The starting design is an antibody Fv whose heavy chain (HC) and light chain (LC) rest their binding loops against helices and loops of the target, a DUF2255 family protein from Actinomycetes. All structures and binding outcomes described here are computed, not measured.

Target: MTELWTPDDLQRIASADELQIAPRRTDGTLRRWVPIWVVCVDEQVYVRTWYRRNTGWFAHVLDSHRACVRVPGLQTDVSVEHVGTGSERLRADVDTAYRTKYARYGTSTVDQMVAPEAAATTLLLAREQDRLS

Starting design: VH: DVQLQESGPSLVKPSQTLSLTCSVTGDSITNDFWSWIRKFPGNRLEYMGYVEDEEDIYYNPSLKSRISITRDTSKNQYYLDLNSVTTEDTATYYCANGILEYWGQGTLVTVSA VL: DIVLTQSPATLSVTPGNSVSLSCRASQSVSIFLHWYQQKSHESPRLLIKFASTRESGIPSRFSGSGSGTDFTLSINSVETEDFGMYFCQQDLKLPRTFGGGTKLEIK

The two are predicted to dock like this:
């Protein structure tokens, strides 16, 4: 399905050190905002959790499939798909994106985010389409 | 490394509140989320819930509104309160870190008149 | 709740032989399936995380496989210290749930 990230939104996400995510409850209210790492690959937006720290947000988005995200200059609702490790190509591309974007934090820190356990947590964030026709 | 230790009464009367403390050493409780698990006679394990902070707490629906999990960061402890207990709440209670990698020794709580 | 069904309930084995323990989930848990050992009067000990990754310090005779709904813990050349209870646990969906356990005992 076509996800409607604009080039400007992708640039804002790619430029931000961290993205804040707030899972939505079933009643539509937001949970607390949690800062996480984020990468862009082929006009798609991916996030992971490592070592399951602050995994409350992760469990909540897996349950609701919905969240709000924000970076400087952008706040929007997203749908959340657990894609996991994915294909060899996707795994390699997402891993490379983390290593490139976060290289300044040192290899031991980034290695935790590209470990097999972290790769299995990979979520695809898709901008929510308006349901109005 | 991280160590966890449960403490509290070993005998509780029906209808009372079961209250347990988990003391954490080797790391700050603000660095993780923290779980309670119990094991019934017959080796059935039940995940009871977790606390991460005051805004992110989870309770297993099977416990309905009887359960409360809280923390005190100044003491590096977190707590379980289980209200209106019956003999069916007799179990060994464990505290553990959020991903259940590190567990306390467990404490047997018997609910009996 | 995701139900985890472990089989067999009891497995008798002569030390030195190999065994496989089964865990079946009522719906997919991806690779978010973990294996624990619990000996008498001890706390559960994490053996395998994420279906197939051995925890640090766990002997290489323990291995895990599977994804989705069907998971296996294998113990090659069982040693006397391996006897006890084995539990699978999923943490993809809340509440986290455990299997009913397999008792590994000496034949």
């Amino acid at each position: 399905m076509t996800e409607l990230w604009t080039p400007d939104d992708l640039q804002r996400i790619a430029s931000a050190d961290e993205l804040q995510i707030a899972p939505r409850r079933t009643d539509g209210t937001l949970r607390r905002w949690v800062p996480i790492w984020v990468v862009c690959v082929d006009e798609q937006v991916y996030v992971r959790t490592w070592y399951r720290r602050n995994t409350g947000w992760f469990a909540h988005v897996l349950d609701s499939h919905r969240a709000c995200v924000r970076v400087p200059g952008l706040q929007t609702d997203v749908s959340v798909e657990h894609v996991g490790t994915g294909s060899e190509r996707l795994r390699a591309d997402v891993d490379t994106a983390y290593r490139t974007k976060y290289a300044r934090y040192g290899t031991s820190t980034v290695d935790q985010m590209v470990a097999p356990e972290a790769a299995a947590t990979t979520l695809l964030l898709a901008r929510e389409q308006d349901r109005l026709s | 490394d991280v160590q966890l230790q449960e403490s509290g009464p070993s005998l509780v009367k029906p209808s009372q509140t079961l209250s347990l403390t988990c003391s954490v050493t080797g790391d700050s409780i603000t660095n993780d989320f923290w779980s309670w698990i119990r094991k019934f006679p017959g080796n059935r394990l039940e995940y009871m819930g977790y606390v991460e902070d005051e805004e992110d707490i989870y309770y297993n629906p099977s416990l309905k509104s009887r359960i409360s999990i809280t923390r005190d960061t100044s003491k590096n402890q977190y707590y379980l309160d289980l209200n209106s207990v019956t003999t069916e709440d007799t179990a060994t209670y464990y505290c553990a870190n959020g991903i259940l990698e590190y567990w306390g020794q467990g404490t047997l709580v018997t609910v009996s008149a | 709740d995701i139900v985890l069904t472990q089989s067999p309930a009891t497995l008798s084995v002569t030390p030195g032989n190999s065994v496989s323990l089964s865990c079946r989930a009522s719906q997919s848990v991806s690779i978010f399936l973990h294996w624990y050992q619990q000996k008498s009067h001890e706390s559960p000990r994490l053996l395998i995380k994420f279906a197939s990754t051995r925890e640090s310090g766990i002997p290489s005779r323990f291995s895990g496989s599977g994804s989705g709904t069907d998971f296996t813990l294998s113990i090659n050349s069982v040693e006397t210290e391996d006897f006890g209870m084995y539990f699978c646990q999923q943490d993809l969906k809340l509440p986290r749930t455990f299997g009913g356990g397999t008792k590994l005992e000496i034949k």

Numbering runs sequentially along each chain, not by an antibody scheme, and residues without an HC or LC label are the target's. HC Glu52 and HC Asp53 form salt bridges with Arg32, while HC Tyr50 and HC Asp56 hydrogen-bond to His60. The light chain lays nonpolar side chains against Phe58, Ala59, Leu62 and Ala120.

Q: LC Ile31 rests against Ala120, and LC Asp91 forms a salt bridge with Arg52. What does LC p.Ile31Lys/p.Asp91Ser do?

A: The variant ranks far worse, so the starting design remains the running best. It cannot be placed reliably on the target. Putting a charge at a nonpolar contact and removing an ion pair could each hurt, but their effects cannot be separated.

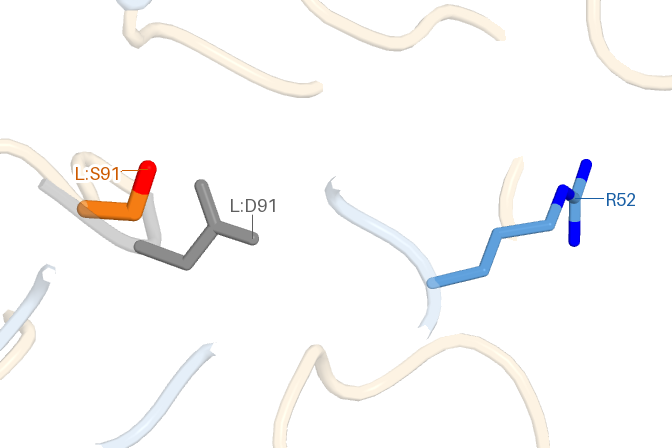
LC p.Asp91Ser beside Arg52, with the old side chain gray, the new one orange and the target blue. Each close-up shows one of several predicted models, with close polar atoms joined by dashes; only those that persist from model to model count as bonds in the text.

Q: HC Phe33 lies against Thr55, and HC Asp56 hydrogen-bonds to His60. How does HC p.Phe33Asn/p.Asp56Glu fare?

A: It is expected to be a stronger binder and becomes the running best. HC Asn33 hydrogen-bonds to Thr55, while HC Glu56 keeps the His60 bond and also reaches Gly56. A polar partner for threonine and a longer acid both seem useful, though neither can be credited alone.

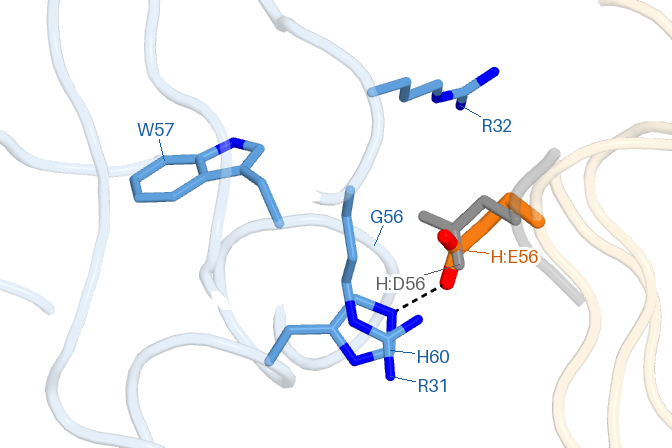
HC p.Asp56Glu with Arg32, Gly56 and His60.

Q: In the running best, LC Leu92 contacts Leu62. What follows from LC p.Leu92Pro?

A: The ranking is essentially unchanged, and the substitution is not kept. The proline meets Phe58, Ala59 and Leu62. Elsewhere, HC Glu52 gains contact with Asn54 and a hydrogen bond to the Gly56 backbone, and LC Phe32 meets Tyr51. Proline apparently serves this nonpolar patch about as well as leucine, so added contacts need not mean improvement.

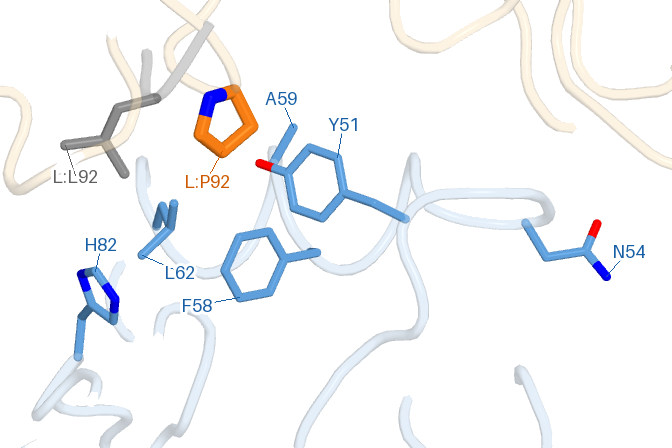
LC p.Leu92Pro with Phe58, Ala59 and Leu62.

Q: HC Glu55 only grazes Arg32. What happens with HC p.Glu55Arg?

A: A much weaker binder is expected, and no dependable binding arrangement emerges. The new arginine probably repels Arg32, since charges act on each other even without close contact.

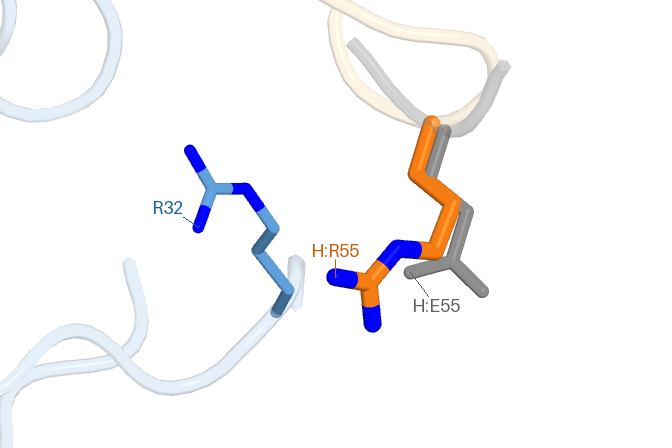
HC p.Glu55Arg beside Arg32.

Q: HC Glu52 forms a salt bridge with Arg32. How does HC p.Glu52Trp compare?

A: It ranks far worse than the running best. The tryptophan merely brushes Arg32, Arg52 and Arg53. Aromatic rings can stack against arginine, but these glancing contacts seem a poor replacement for the ion pair.

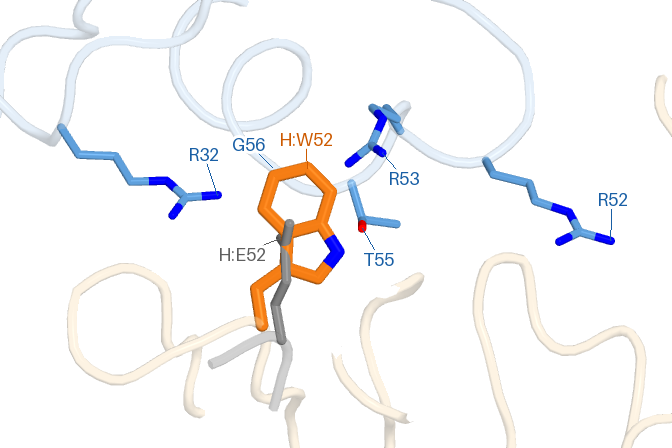
HC p.Glu52Trp with Arg32, Arg52 and Arg53.

Q: What if HC p.Glu52Tyr replaces that same partner of Arg32?

A: This variant also ranks far worse, and its position on the target is uncertain. Tyrosine can hydrogen-bond, but it is bulky and lacks the negative charge that likely matters here.

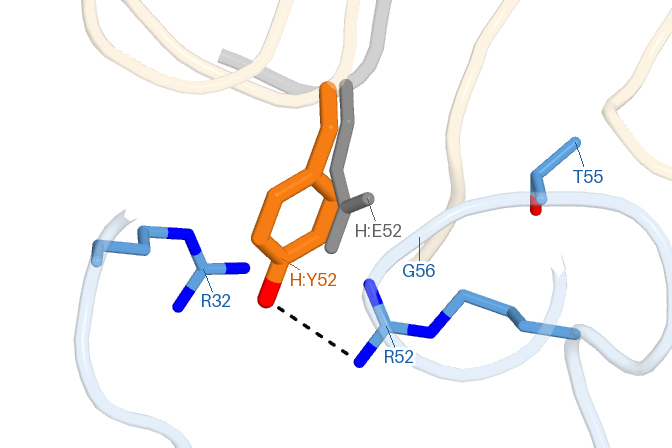
HC p.Glu52Tyr with Arg32, Thr55 and Gly56.

Q: LC Phe32 sits against Ala120 and Thr121. What is the effect of LC p.Phe32Tyr?

A: The variant is expected to be a far weaker binder, with no trustworthy model of its contacts. The only addition is a hydroxyl, which may lack room or a hydrogen-bonding partner on this surface.

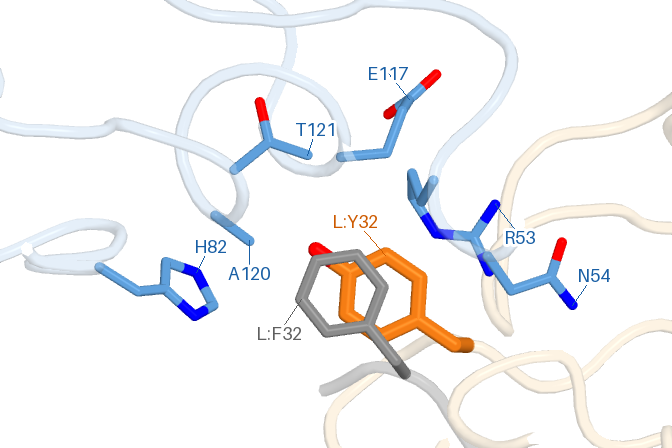
LC p.Phe32Tyr with His82, Ala120 and Thr121.

Q: LC Leu92 still touches Leu62. Where does LC p.Leu92Val rank?

A: It ranks far worse and finds no convincing placement. Valine branches close to the backbone and may fit the patch poorly. Smaller size alone cannot explain this, because proline is tolerated.

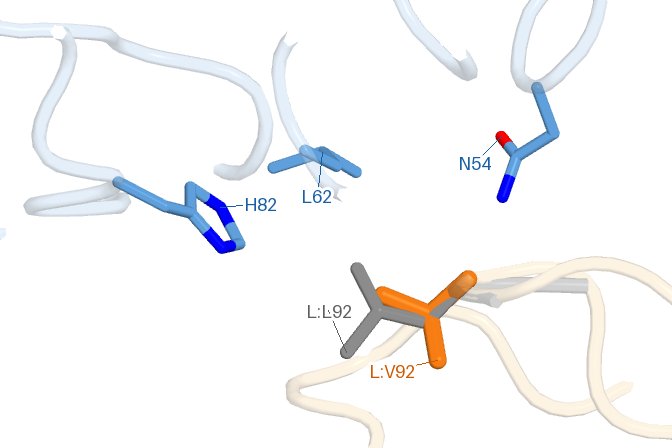
LC p.Leu92Val, overlaid on the earlier design's pose, with Asn54, Leu62 and His82.

Q: HC p.Glu52Lys puts an amine in place of the acid paired with Arg32. What is the result?

A: The expectation is a much weaker binder, and the complex is not modelled reliably. Lysine may repel Arg32, but the feature shared by all three replacements here is loss of the carboxylate, making that the likelier common cause.

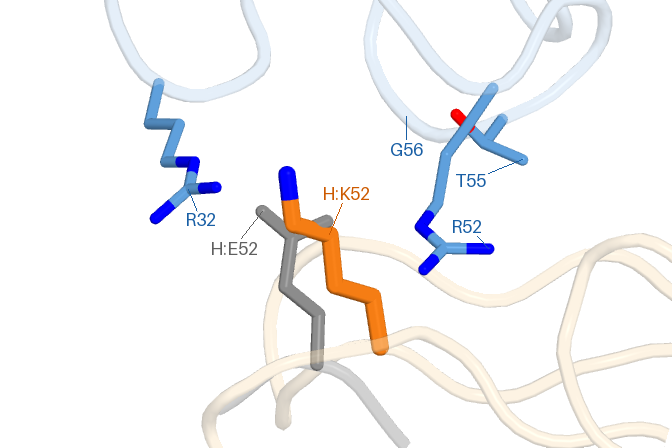
HC p.Glu52Lys with Arg32, Arg52 and Gly56.

Q: LC Ser30 makes slight contact with His82. How does LC p.Ser30Leu do?

A: It ranks far worse, leaving no clear binding arrangement. The serine's faint contact does not explain so large a drop.

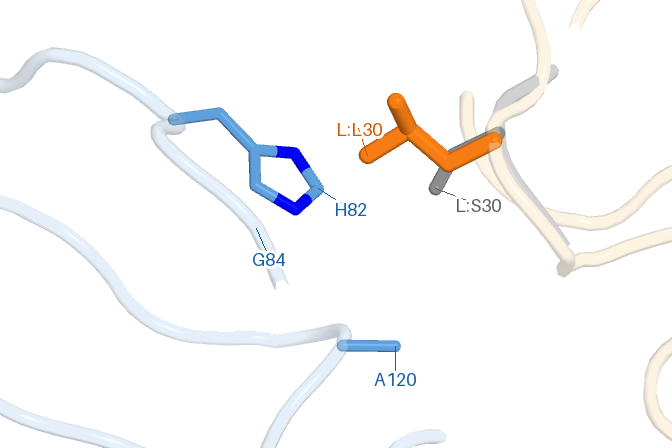
LC p.Ser30Leu with His82, Gly84 and Ala120.

Q: HC Asp32 just reaches Arg52. What comes of HC p.Asp32Gln?

A: The variant ranks better and takes over as the running best. The glutamine only skims Arg53, but HC Glu52 gains a hydrogen bond to the Gly56 backbone. The benefit may be indirect, although that bond also appears with LC p.Leu92Pro without improvement, so it is at most a partial explanation.

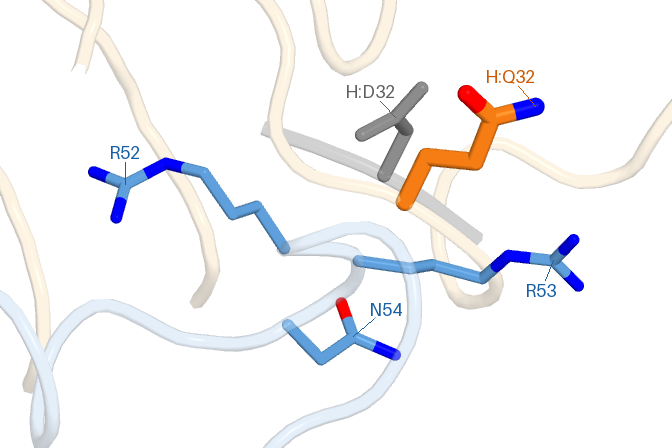
HC p.Asp32Gln with Arg52, Arg53 and Asn54.

Q: LC Ser30 now lightly touches Ala120. How does LC p.Ser30Leu behave in this background?

A: Again a far weaker binder is expected, with no reliable placement. The repeat suggests that this loop position suits a small or polar residue, for reasons the contacts do not reveal.

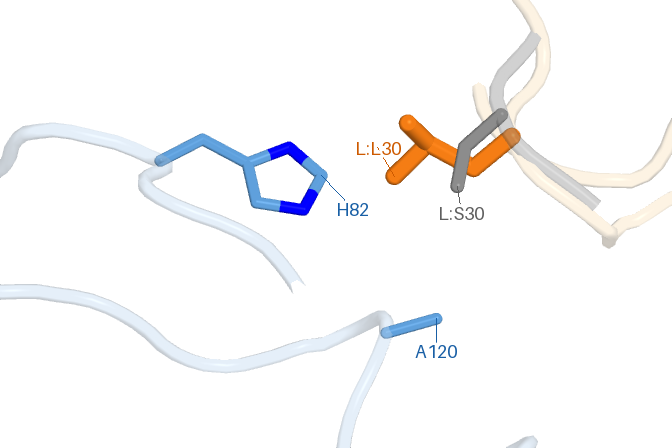
LC p.Ser30Leu with His82 and Ala120.

Q: HC Asn33 now has only marginal contact with Arg52, Asn54 and Thr55. What does HC p.Asn33Gln change?

A: It is expected to be a stronger binder and is carried forward as the running best. The glutamine itself just brushes Thr55 and Gly56, while HC Glu55 and HC Glu56 settle against Arg32. The extra methylene may help by shifting how the neighbouring acidic loop sits.

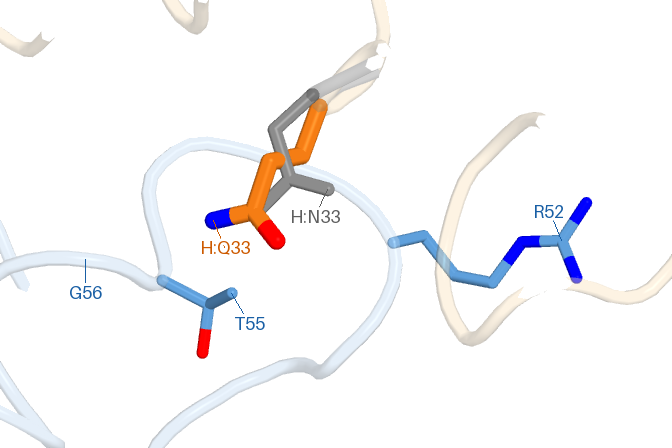
HC p.Asn33Gln with Arg52, Thr55 and Gly56.

Q: HC Asp53 lies against Arg32 and forms a salt bridge with it. How does HC p.Asp53Leu fare?

A: It ranks worse and is dropped. The leucine contacts Asn54 instead. HC Glu56 takes up a salt bridge with Arg32 but loses Gly56 and its His60 hydrogen bond, and HC Glu55 no longer rests against Arg32. The rearrangement seems to compensate only partly for the missing acid.

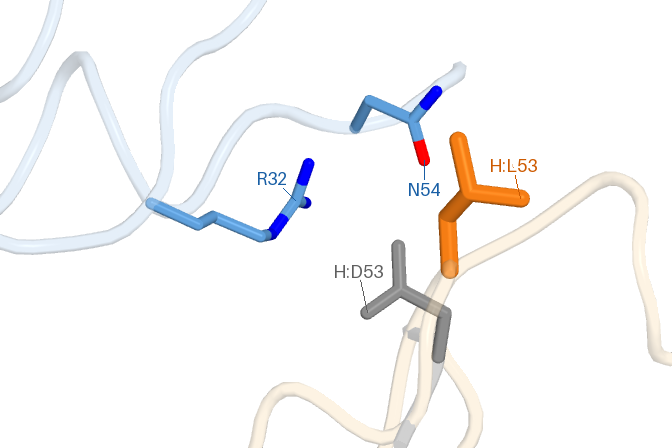
HC p.Asp53Leu with Arg32 and Asn54.

The best design overall carries HC p.Asp32Gln/p.Phe33Gln/p.Asp56Glu. It ranks far better than the start, and its interface is predicted with confidence.

Its sequence: VH: DVQLQESGPSLVKPSQTLSLTCSVTGDSITNQQWSWIRKFPGNRLEYMGYVEDEEEIYYNPSLKSRISITRDTSKNQYYLDLNSVTTEDTATYYCANGILEYWGQGTLVTVSA VL: DIVLTQSPATLSVTPGNSVSLSCRASQSVSIFLHWYQQKSHESPRLLIKFASTRESGIPSRFSGSGSGTDFTLSINSVETEDFGMYFCQQDLKLPRTFGGGTKLEIK

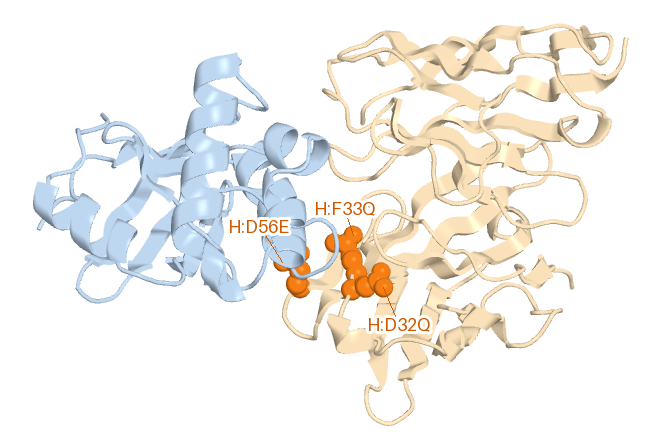
The whole final complex, with the target pale blue, the binder pale orange and side chains that differ from the start as orange spheres.

For this target, the predictions favor an acidic loop around Arg32. HC Glu52 and HC Asp53 supply the salt bridges, with HC Glu52 also hydrogen-bonding to the backbone of Thr55 and Gly56. HC Glu55 lies alongside, and HC Glu56 reaches His60. Another acid, HC Glu101, pairs with Arg52. Glutamine is favored at HC positions 32 and 33, probably for indirect reasons.

They also favor nonpolar side chains across the rest of the site. LC Ile31, LC Phe32, LC Phe50 and HC Ile99 together cover Tyr51, Glu117, Ala120 and Thr121, supported by a backbone hydrogen bond from LC Asp91 to Tyr51. LC Leu92 and LC Leu94 meet Leu62 and Ala59, respectively.

The changes to avoid are removing or reversing the negative charges near Arg32, adding a hydroxyl to LC Phe32, placing leucine at LC position 30, combining LC p.Ile31Lys/p.Asp91Ser, and using valine at LC position 92, where leucine and proline rank alike.